# A nanobody against a biotin carboxyl carrier protein

## The starting interface

The starting design is a nanobody that sets all three of its CDR loops against a patch of strands and adjoining loops on its target, the biotin carboxyl carrier protein of acetyl-CoA carboxylase from Saccharopolyspora shandongensis. All structures and outcomes here are computed predictions, with nothing measured in a laboratory.

Target sequence: MAETIQADMGANVWKILVKQGDRVENEEPLMILEAMKMEIPILAEESGTVVALRVAEGDSVAPGQALVDFETE

Starting nanobody: QVQLVESGGGSVQAGGSLRLSCVASGDTSSIWVMGWFRQAPGKEREGVAALHLIIRATYYADSVKGRFTVSLDNAKNTVYLQMNSLKPEDTALYYCAAALIGTFDYLDPDNYDYWGQGTQVTVSA

In silico complex, binder last:
């Protein structure tokens, strides 16, 4: 099942921990955003495969902005 | 709900080595950063080394770079501090600390949520 993971709030993309094609487990961190000097983890909610990264490290993102396209198992 | 227990302290001559251990127990899946801190008598607690468990990055105070190495044994929930080329100025009570979600500046003790009891390191001339 395909899904797009979105930002909940405005933030900066600090670290991307996966690449296109990676298989990840449920709860595995995909990237870390930063806002207000706090780390904001973006986790896989189910096991699956990273289809595409919609952002790069250093980008600013807005609420609702697409971060990762994901294919759940 | 995290408990940290340090061990491995002791007395050593200058130039010697020690390896400190910090065993984490309890709610350890929530830990994102582990840090080592030290406090000499009459001084403030200072950051020594840190390991970000998620991005697998290490951070060192300038005074210990090249001499100290922080590492992790995931299977044992244990973080190590390998201290080589020890100097008398390294004499201090060494603390392990954990943070649940990191706040940038991983050598700042104010950003850590849980603390161990400390283990004494004494380096004689």
């Amino acid at each position: 099942m395909a899904e797009t993971i979105q930002a909940d709030m405005g933030a900066n993309v600090w670290k991307i921990l996966v690449k296109q094609g990676d298989r990840v487990e449920n709860e595995e961190p995909l990237m870390i955003l930063e806002a207000m000097k706090m780390e904001i983890p973006i986790l896989a909610e189910e096991s699956g495969t990273v289809v595409a990264l919609r952002v790069a490290e250093g980008d600013s993102v807005a609420p609702g902005q697409a971060l990762v396209d994901f294919e759940t198992e | 709900q995290v408990q940290l227990v340090e061990s491995g302290g002791g007395s050593v001559q200058a130039g010697g080595s020690l390896r400190l251990s910090c065993v984490a127990s309890g709610d350890t899946s929530s830990i994102w950063v582990m840090g080592w801190f030290r406090q000499a008598p009459g001084k403030e607690r200072e950051g020594v080394a840190a390991l970000h468990l998620i991005i697998r990055a290490t951070y060192y105070a300038d005074s210990v770079k090249g001499r100290f190495t922080v590492s992790l044994d995931n299977a044992k929930n244990t973080v190590y501090l390998q201290m080589n080329s020890l100097k008398p100025e390294d004499t201090a009570l060494y603390y392990c600390a954990a943070a649940l979600i990191g706040t940038f500046d991983y050598l700042d003790p104010d950003n850590y949520d849980y603390w161990g009891q400390g283990t004494q390191v004494t380096v004689s001339a």

Residues are numbered sequentially along each chain, not by an antibody scheme. The interface centers on the target's Glu39, a strand residue. It forms hydrogen bonds with the binder's His52 (CDR2) and Tyr106 (CDR3), and its backbone pairs with that of the binder's Gly102.

Nearby in CDR3, Ile101 rests on the target's Glu39 and Pro41, and Phe104 lies among the target's Trp14, Glu34, Lys37 and Glu39. In CDR1, Trp32 covers the target's Ile32 and Pro41. In CDR2, Ile54 meets the target's Leu17 and Pro29, and Ile55 meets its Trp14 and Lys15.

Each step mutates the reference, meaning the best binder so far, and is compared with it.

## Contacts across the CDR loops

Step 1, W32F/T103G, ranks lower than the starting design. The binder can no longer be placed reliably, so its new contacts are unknown. Phenylalanine offers less surface than Trp32 for covering the target's Ile32 and Pro41. Thr103 only grazes the target's Lys37 and Met38, but glycine there may loosen CDR3. Either mutation could be responsible.

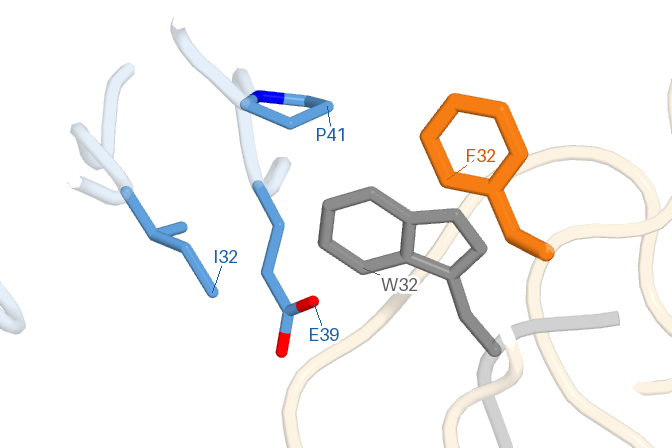
W32F beside target Ile32, Glu39 and Pro41, with the old side chain gray, the new one orange and target residues blue. Throughout, dashed lines are the polar contacts of just the one model drawn; only those that persist from model to model count as bonds in the text.

Step 2, G102N/Y106L, is a predicted loss, again with an uncertain placement. Both positions hydrogen-bond to the target's Glu39 in the reference. Leucine has no hydroxyl to offer, and asparagine adds a side chain where the backbones meet, so both may disturb that contact.

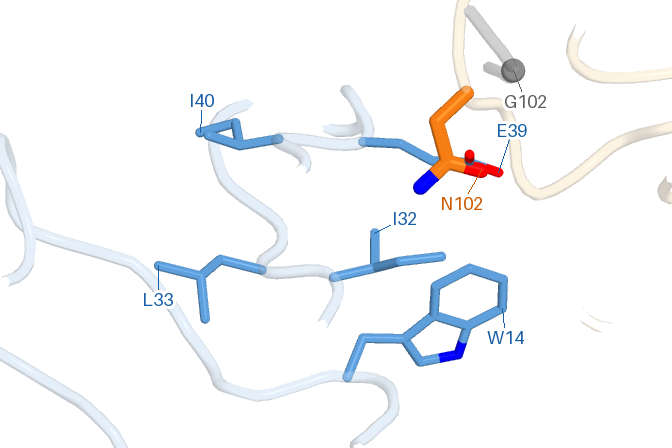
G102N, laid onto the earlier design's pose, near target Trp14, Ile32, Glu39 and Ile40.

In step 3, I55V/F104Y ranks lower and yields no dependable model of the complex. Valine shortens the side chain that reaches the target's Trp14 and Lys15. Tyrosine adds a hydroxyl to a ring already surrounded by target residues, where room may be scarce. The two effects cannot be separated, and the starting design remains the reference.

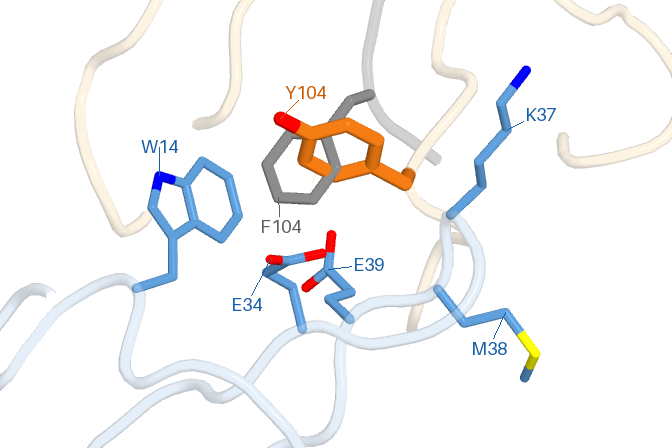
F104Y among target Trp14, Glu34, Lys37, Met38 and Glu39.

Step 4, T103Y/F104M, brings a large predicted gain. Tyr103 lies against the target's Met38, which threonine hardly reached. Met104 keeps the partners of phenylalanine, adds the target's Met38, and forms a backbone-to-backbone hydrogen bond with the target's Lys37. The binder's Tyr106 also settles against Glu39.

An aromatic ring is a good partner for methionine's sulfur-containing side chain, and the flexibility of Met104 may let the CDR3 backbone approach the target more closely. The credit belongs to the pair, and both mutations enter the reference.

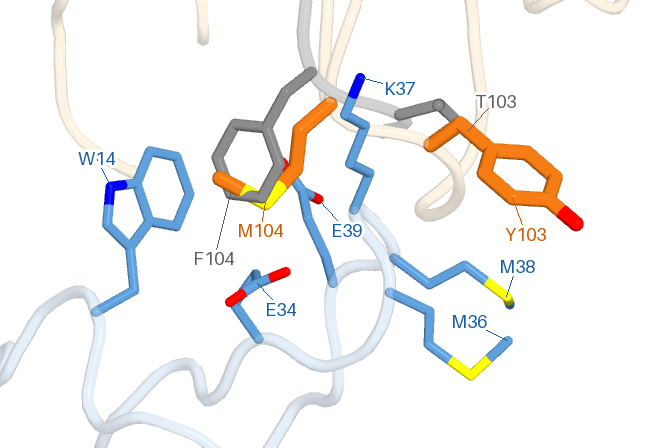
T103Y/F104M with target Trp14, Glu34, Lys37, Met38 and Glu39.

With I54Q, step 5 ranks higher. Ile54 in CDR2 rested on the target's Leu17, whereas glutamine only brushes its Pro29 and Ile32. Other contacts shift as well. The binder's Trp32 gains a hydrogen bond to the target's Glu39, and His52 now presses against the target's Trp14 and Glu39. Meanwhile, the binder's Ile101 draws away from Glu39 and Pro41, and its Met104 from Met38.

Glutamine's own contacts do not explain the gain. It may instead let the binder seat itself better around Glu39. I54Q is carried forward.

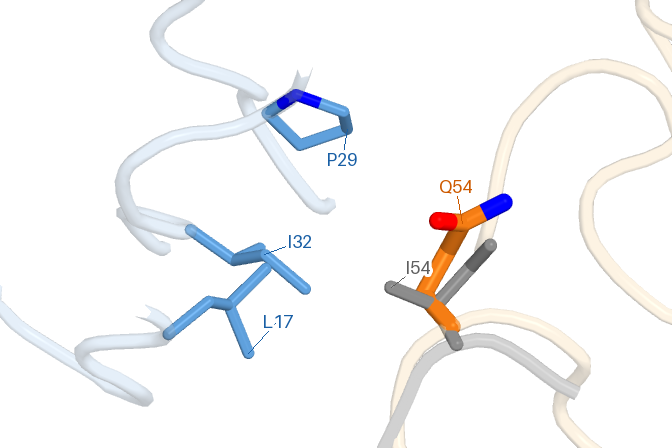
I54Q near target Leu17, Pro29 and Ile32.

## Around the target's Met38 and Glu39

Step 6, Y106V, ranks far lower, and the binder's position becomes uncertain. Valine is short and nonpolar and cannot reproduce the hydrogen bond from Tyr106 to the target's Glu39. This single mutation shows that the tyrosine matters to the prediction, although it does not separate the role of the hydroxyl from that of the ring.

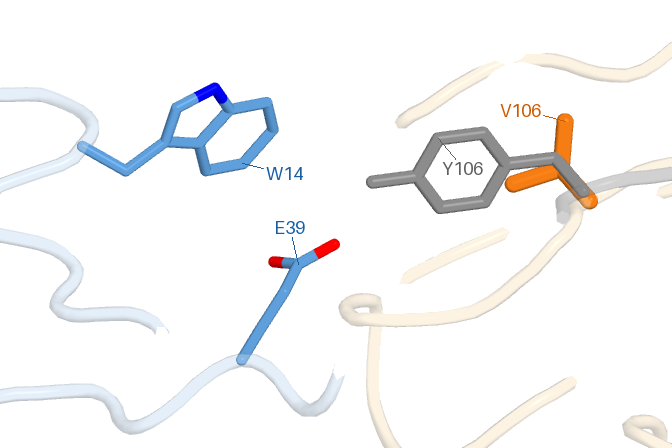
Y106V, laid onto the earlier design's pose, with target Trp14 and Glu39.

Step 7 makes G102N/Y103F, a large predicted loss that leaves no trustworthy contacts to inspect. Phenylalanine retains a ring for the target's Met38, so suspicion falls more on Asn102. Glycine can adopt backbone angles that other residues find costly, which may help it pair with the target's Glu39.

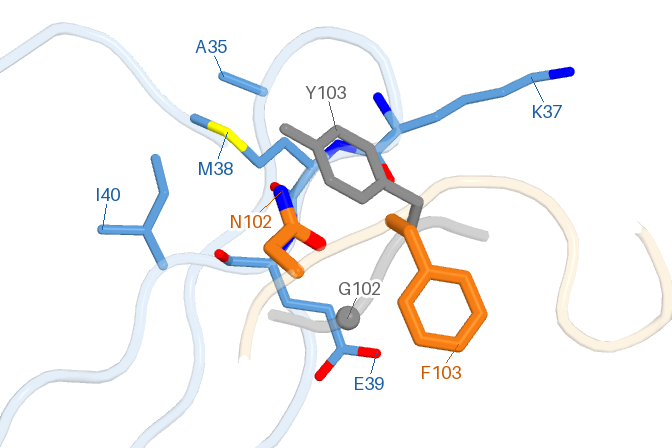
G102N/Y103F, laid onto the earlier design's pose, near target Lys37, Met38, Glu39 and Ile40.

H52N/Y103F, in step 8, ranks far lower and cannot be positioned with confidence. In the reference, His52 lies against the target's Trp14 and Glu39 and hydrogen-bonds to the latter. Asparagine can also donate a hydrogen bond, but it is shorter and has no ring, so it probably cannot fill both roles. The step does not test H52N alone.

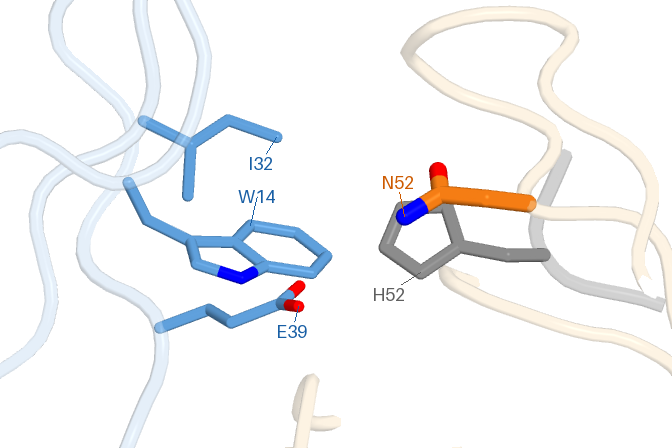
H52N beside target Trp14, Ile32 and Glu39.

In step 9, Y103S/M104L gives a large predicted loss, with no reliable arrangement of the two proteins. Serine is likely too small to cover the target's Met38. Leucine is hydrophobic like methionine, but its branched shape may fit poorly among the target's Trp14, Glu34 and Lys37, or disturb the backbone bond to Lys37.

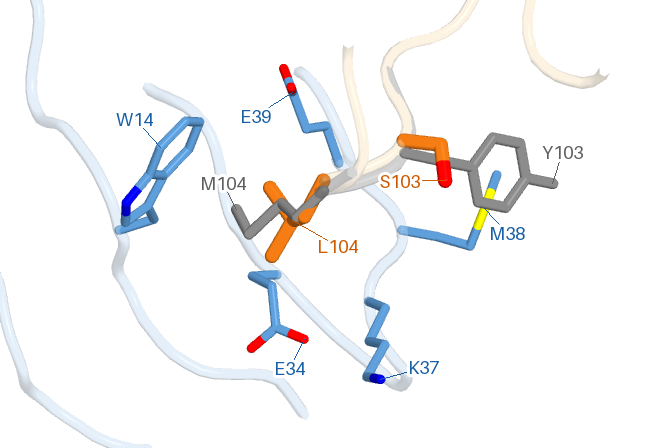
Y103S/M104L with target Trp14, Glu34, Lys37, Met38 and Glu39.

Step 10, D108E, leaves the ranking essentially unchanged. Neither acid at this CDR3 position makes lasting contact with the target, so a slightly longer side chain of the same charge has little to alter. The reference keeps Asp108.

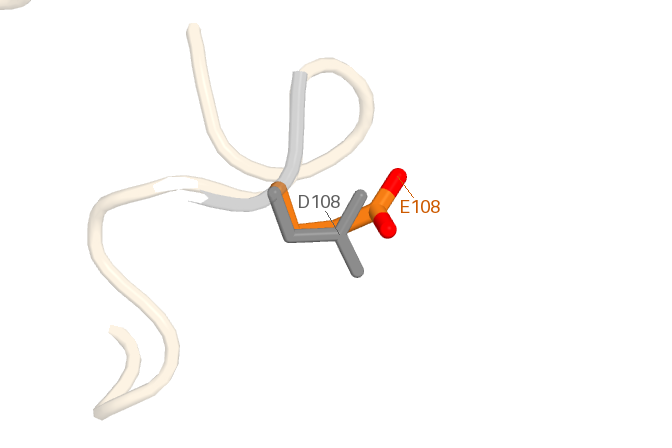
D108E, with no target residue close enough to be drawn.

Step 11, Y103A/Y106R, ranks far lower, and the complex is no longer modelled with confidence. Alanine removes the ring that meets the target's Met38. Arginine could in principle form a salt bridge with the target's Glu39 in place of tyrosine's hydrogen bond, but the complementary charge is not enough to sustain this pair.

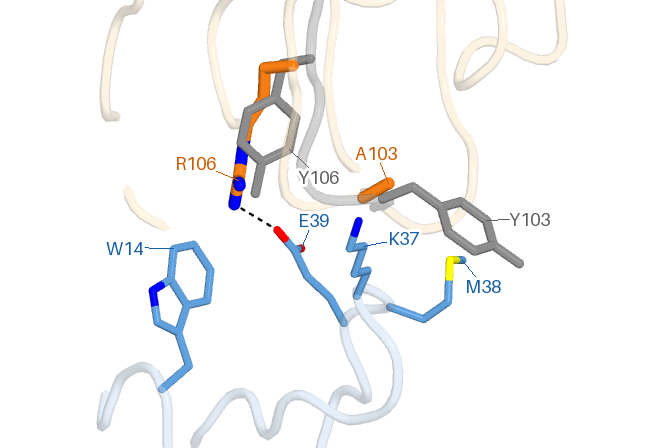
Y103A/Y106R near target Trp14, Lys37, Met38 and Glu39.

Y103F alone, in step 12, ranks about level with the reference. Phenylalanine sits against the target's Met38 as tyrosine does, which suggests that the ring does the work and the hydroxyl is dispensable. It also points to G102N and H52N as the likely causes of the losses in steps 7 and 8. The reference retains Tyr103.

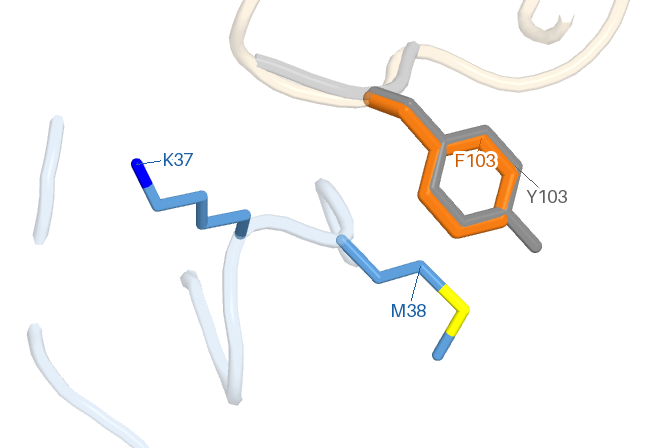
Y103F beside target Lys37 and Met38.

Step 13 introduces Y103R/Y106L, with a large predicted loss and no clear placement. The ring against the target's Met38 gives way to a flexible, charged side chain, and leucine cannot supply tyrosine's hydrogen bond to Glu39. As in steps 2, 6 and 11, replacing Tyr106 accompanies a loss, though Arg103 may share the responsibility.

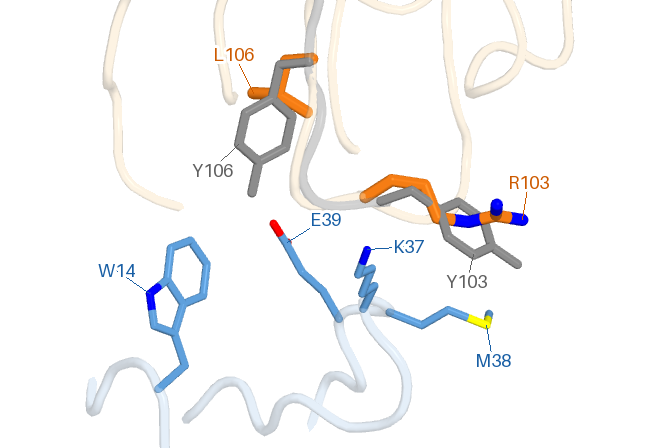
Y103R/Y106L with target Trp14, Lys37, Met38 and Glu39.

In step 14, G102K ranks far lower. Lys102 keeps the backbone hydrogen bond to the target's Glu39 and adds contact with Glu39 and Pro41. The binder's Trp32 and Met104 also close in on Glu39, while Trp32 loses touch with the target's Pro29.

These contacts do not account for so large a loss. Crowding or backbone strain is a possible cause, and would also fit the asparagine variants. Added contact does not by itself make a better design.

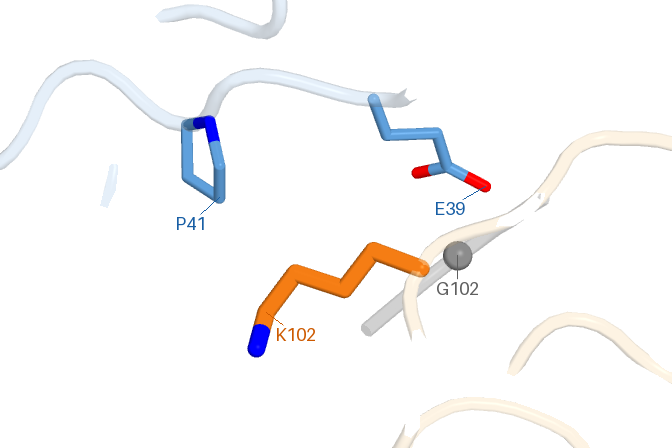
G102K beside target Glu39 and Pro41.

## The flank by the target's Pro41 and Pro29

Step 15, M34L/I101V, is a predicted gain. In the reference, Ile101 only skims the target's Met38, whereas Val101 fits against its Glu39 and Pro41. The binder's Trp32 gains close contact with Glu39, and its Met104 with Met38 and Glu39.

The smaller valine may let CDR3 sit more snugly. Position 34 in CDR1 has no persistent target contact before or after, but leucine could adjust the loops from within, so neither mutation can be credited alone. Both join the reference.

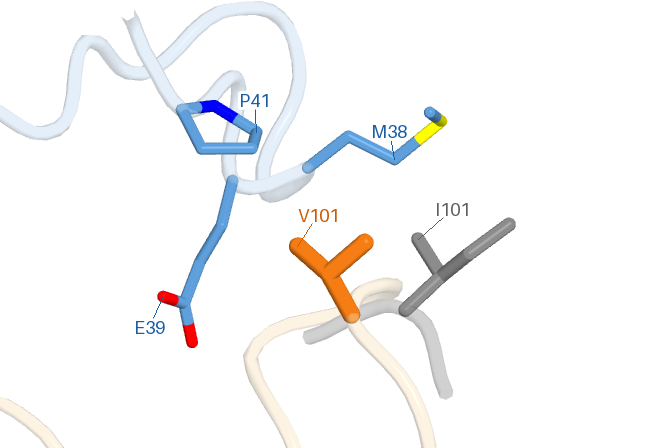
I101V near target Met38, Glu39 and Pro41.

Step 16, Q54W/Y59W, ranks lower. Of these two CDR2 residues, Trp54 leans on the target's Pro29, while Trp59 lacks even the faint contact that tyrosine had with the target's Trp14. At the center, the binder's Trp32 loses its hydrogen bond to Glu39, and His52 no longer lies snugly against that residue. The bulky rings may shift the binder, buying contact at the edge at the expense of the center. Neither is kept.

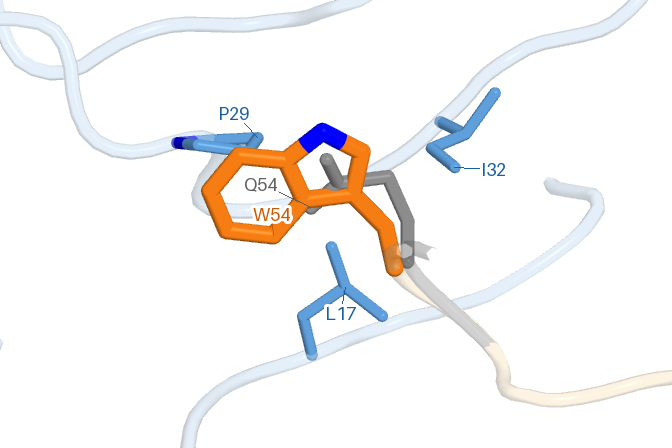
Q54W near target Leu17, Pro29 and Ile32.

## The whole interface

The best design is the reference from step 15. It carries M34L/I54Q/I101V/T103Y/F104M and ranks far higher than the start, with a confidently predicted interface.

Final nanobody: QVQLVESGGGSVQAGGSLRLSCVASGDTSSIWVLGWFRQAPGKEREGVAALHLQIRATYYADSVKGRFTVSLDNAKNTVYLQMNSLKPEDTALYYCAAALVGYMDYLDPDNYDYWGQGTQVTVSA

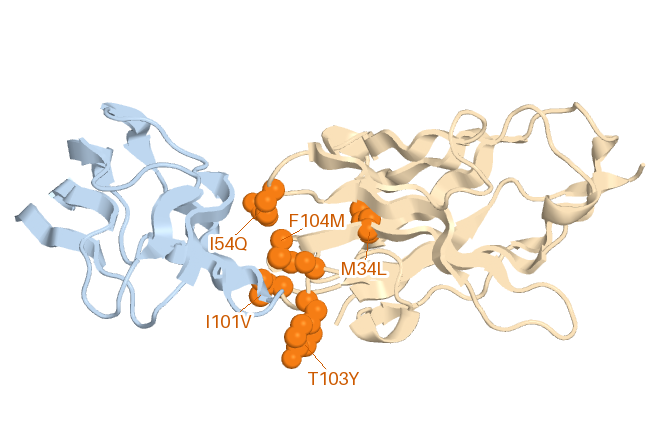
The final complex, with the target pale blue, the binder pale orange and side chains that differ from the start as orange spheres.

The predictions favor a binder that surrounds the target's Glu39 with hydrogen bonds, from the ring-bearing Trp32, His52 and Tyr106 and from the backbone of Gly102. Beside this center they favor an aromatic ring at binder position 103, tyrosine or phenylalanine, against the target's Met38. Its companion is a flexible methionine at 104, which reaches the target's Trp14 and Glu34 and pairs its backbone with Lys37.

On the flanks, the favored design has a compact valine at 101 against the target's Pro41, introduced together with Leu34, and keeps the hydrophobic Ile55 on the target's Trp14 and Lys15. At position 54, a lightly touching glutamine is preferred to isoleucine.

The predictions argue against replacing Tyr106, adding a side chain at 102 or shortening His52. On the weaker evidence of paired mutations, they also disfavor shrinking Trp32, removing the ring at 103, placing leucine or tyrosine at 104, and loading the edge of CDR2 with tryptophans.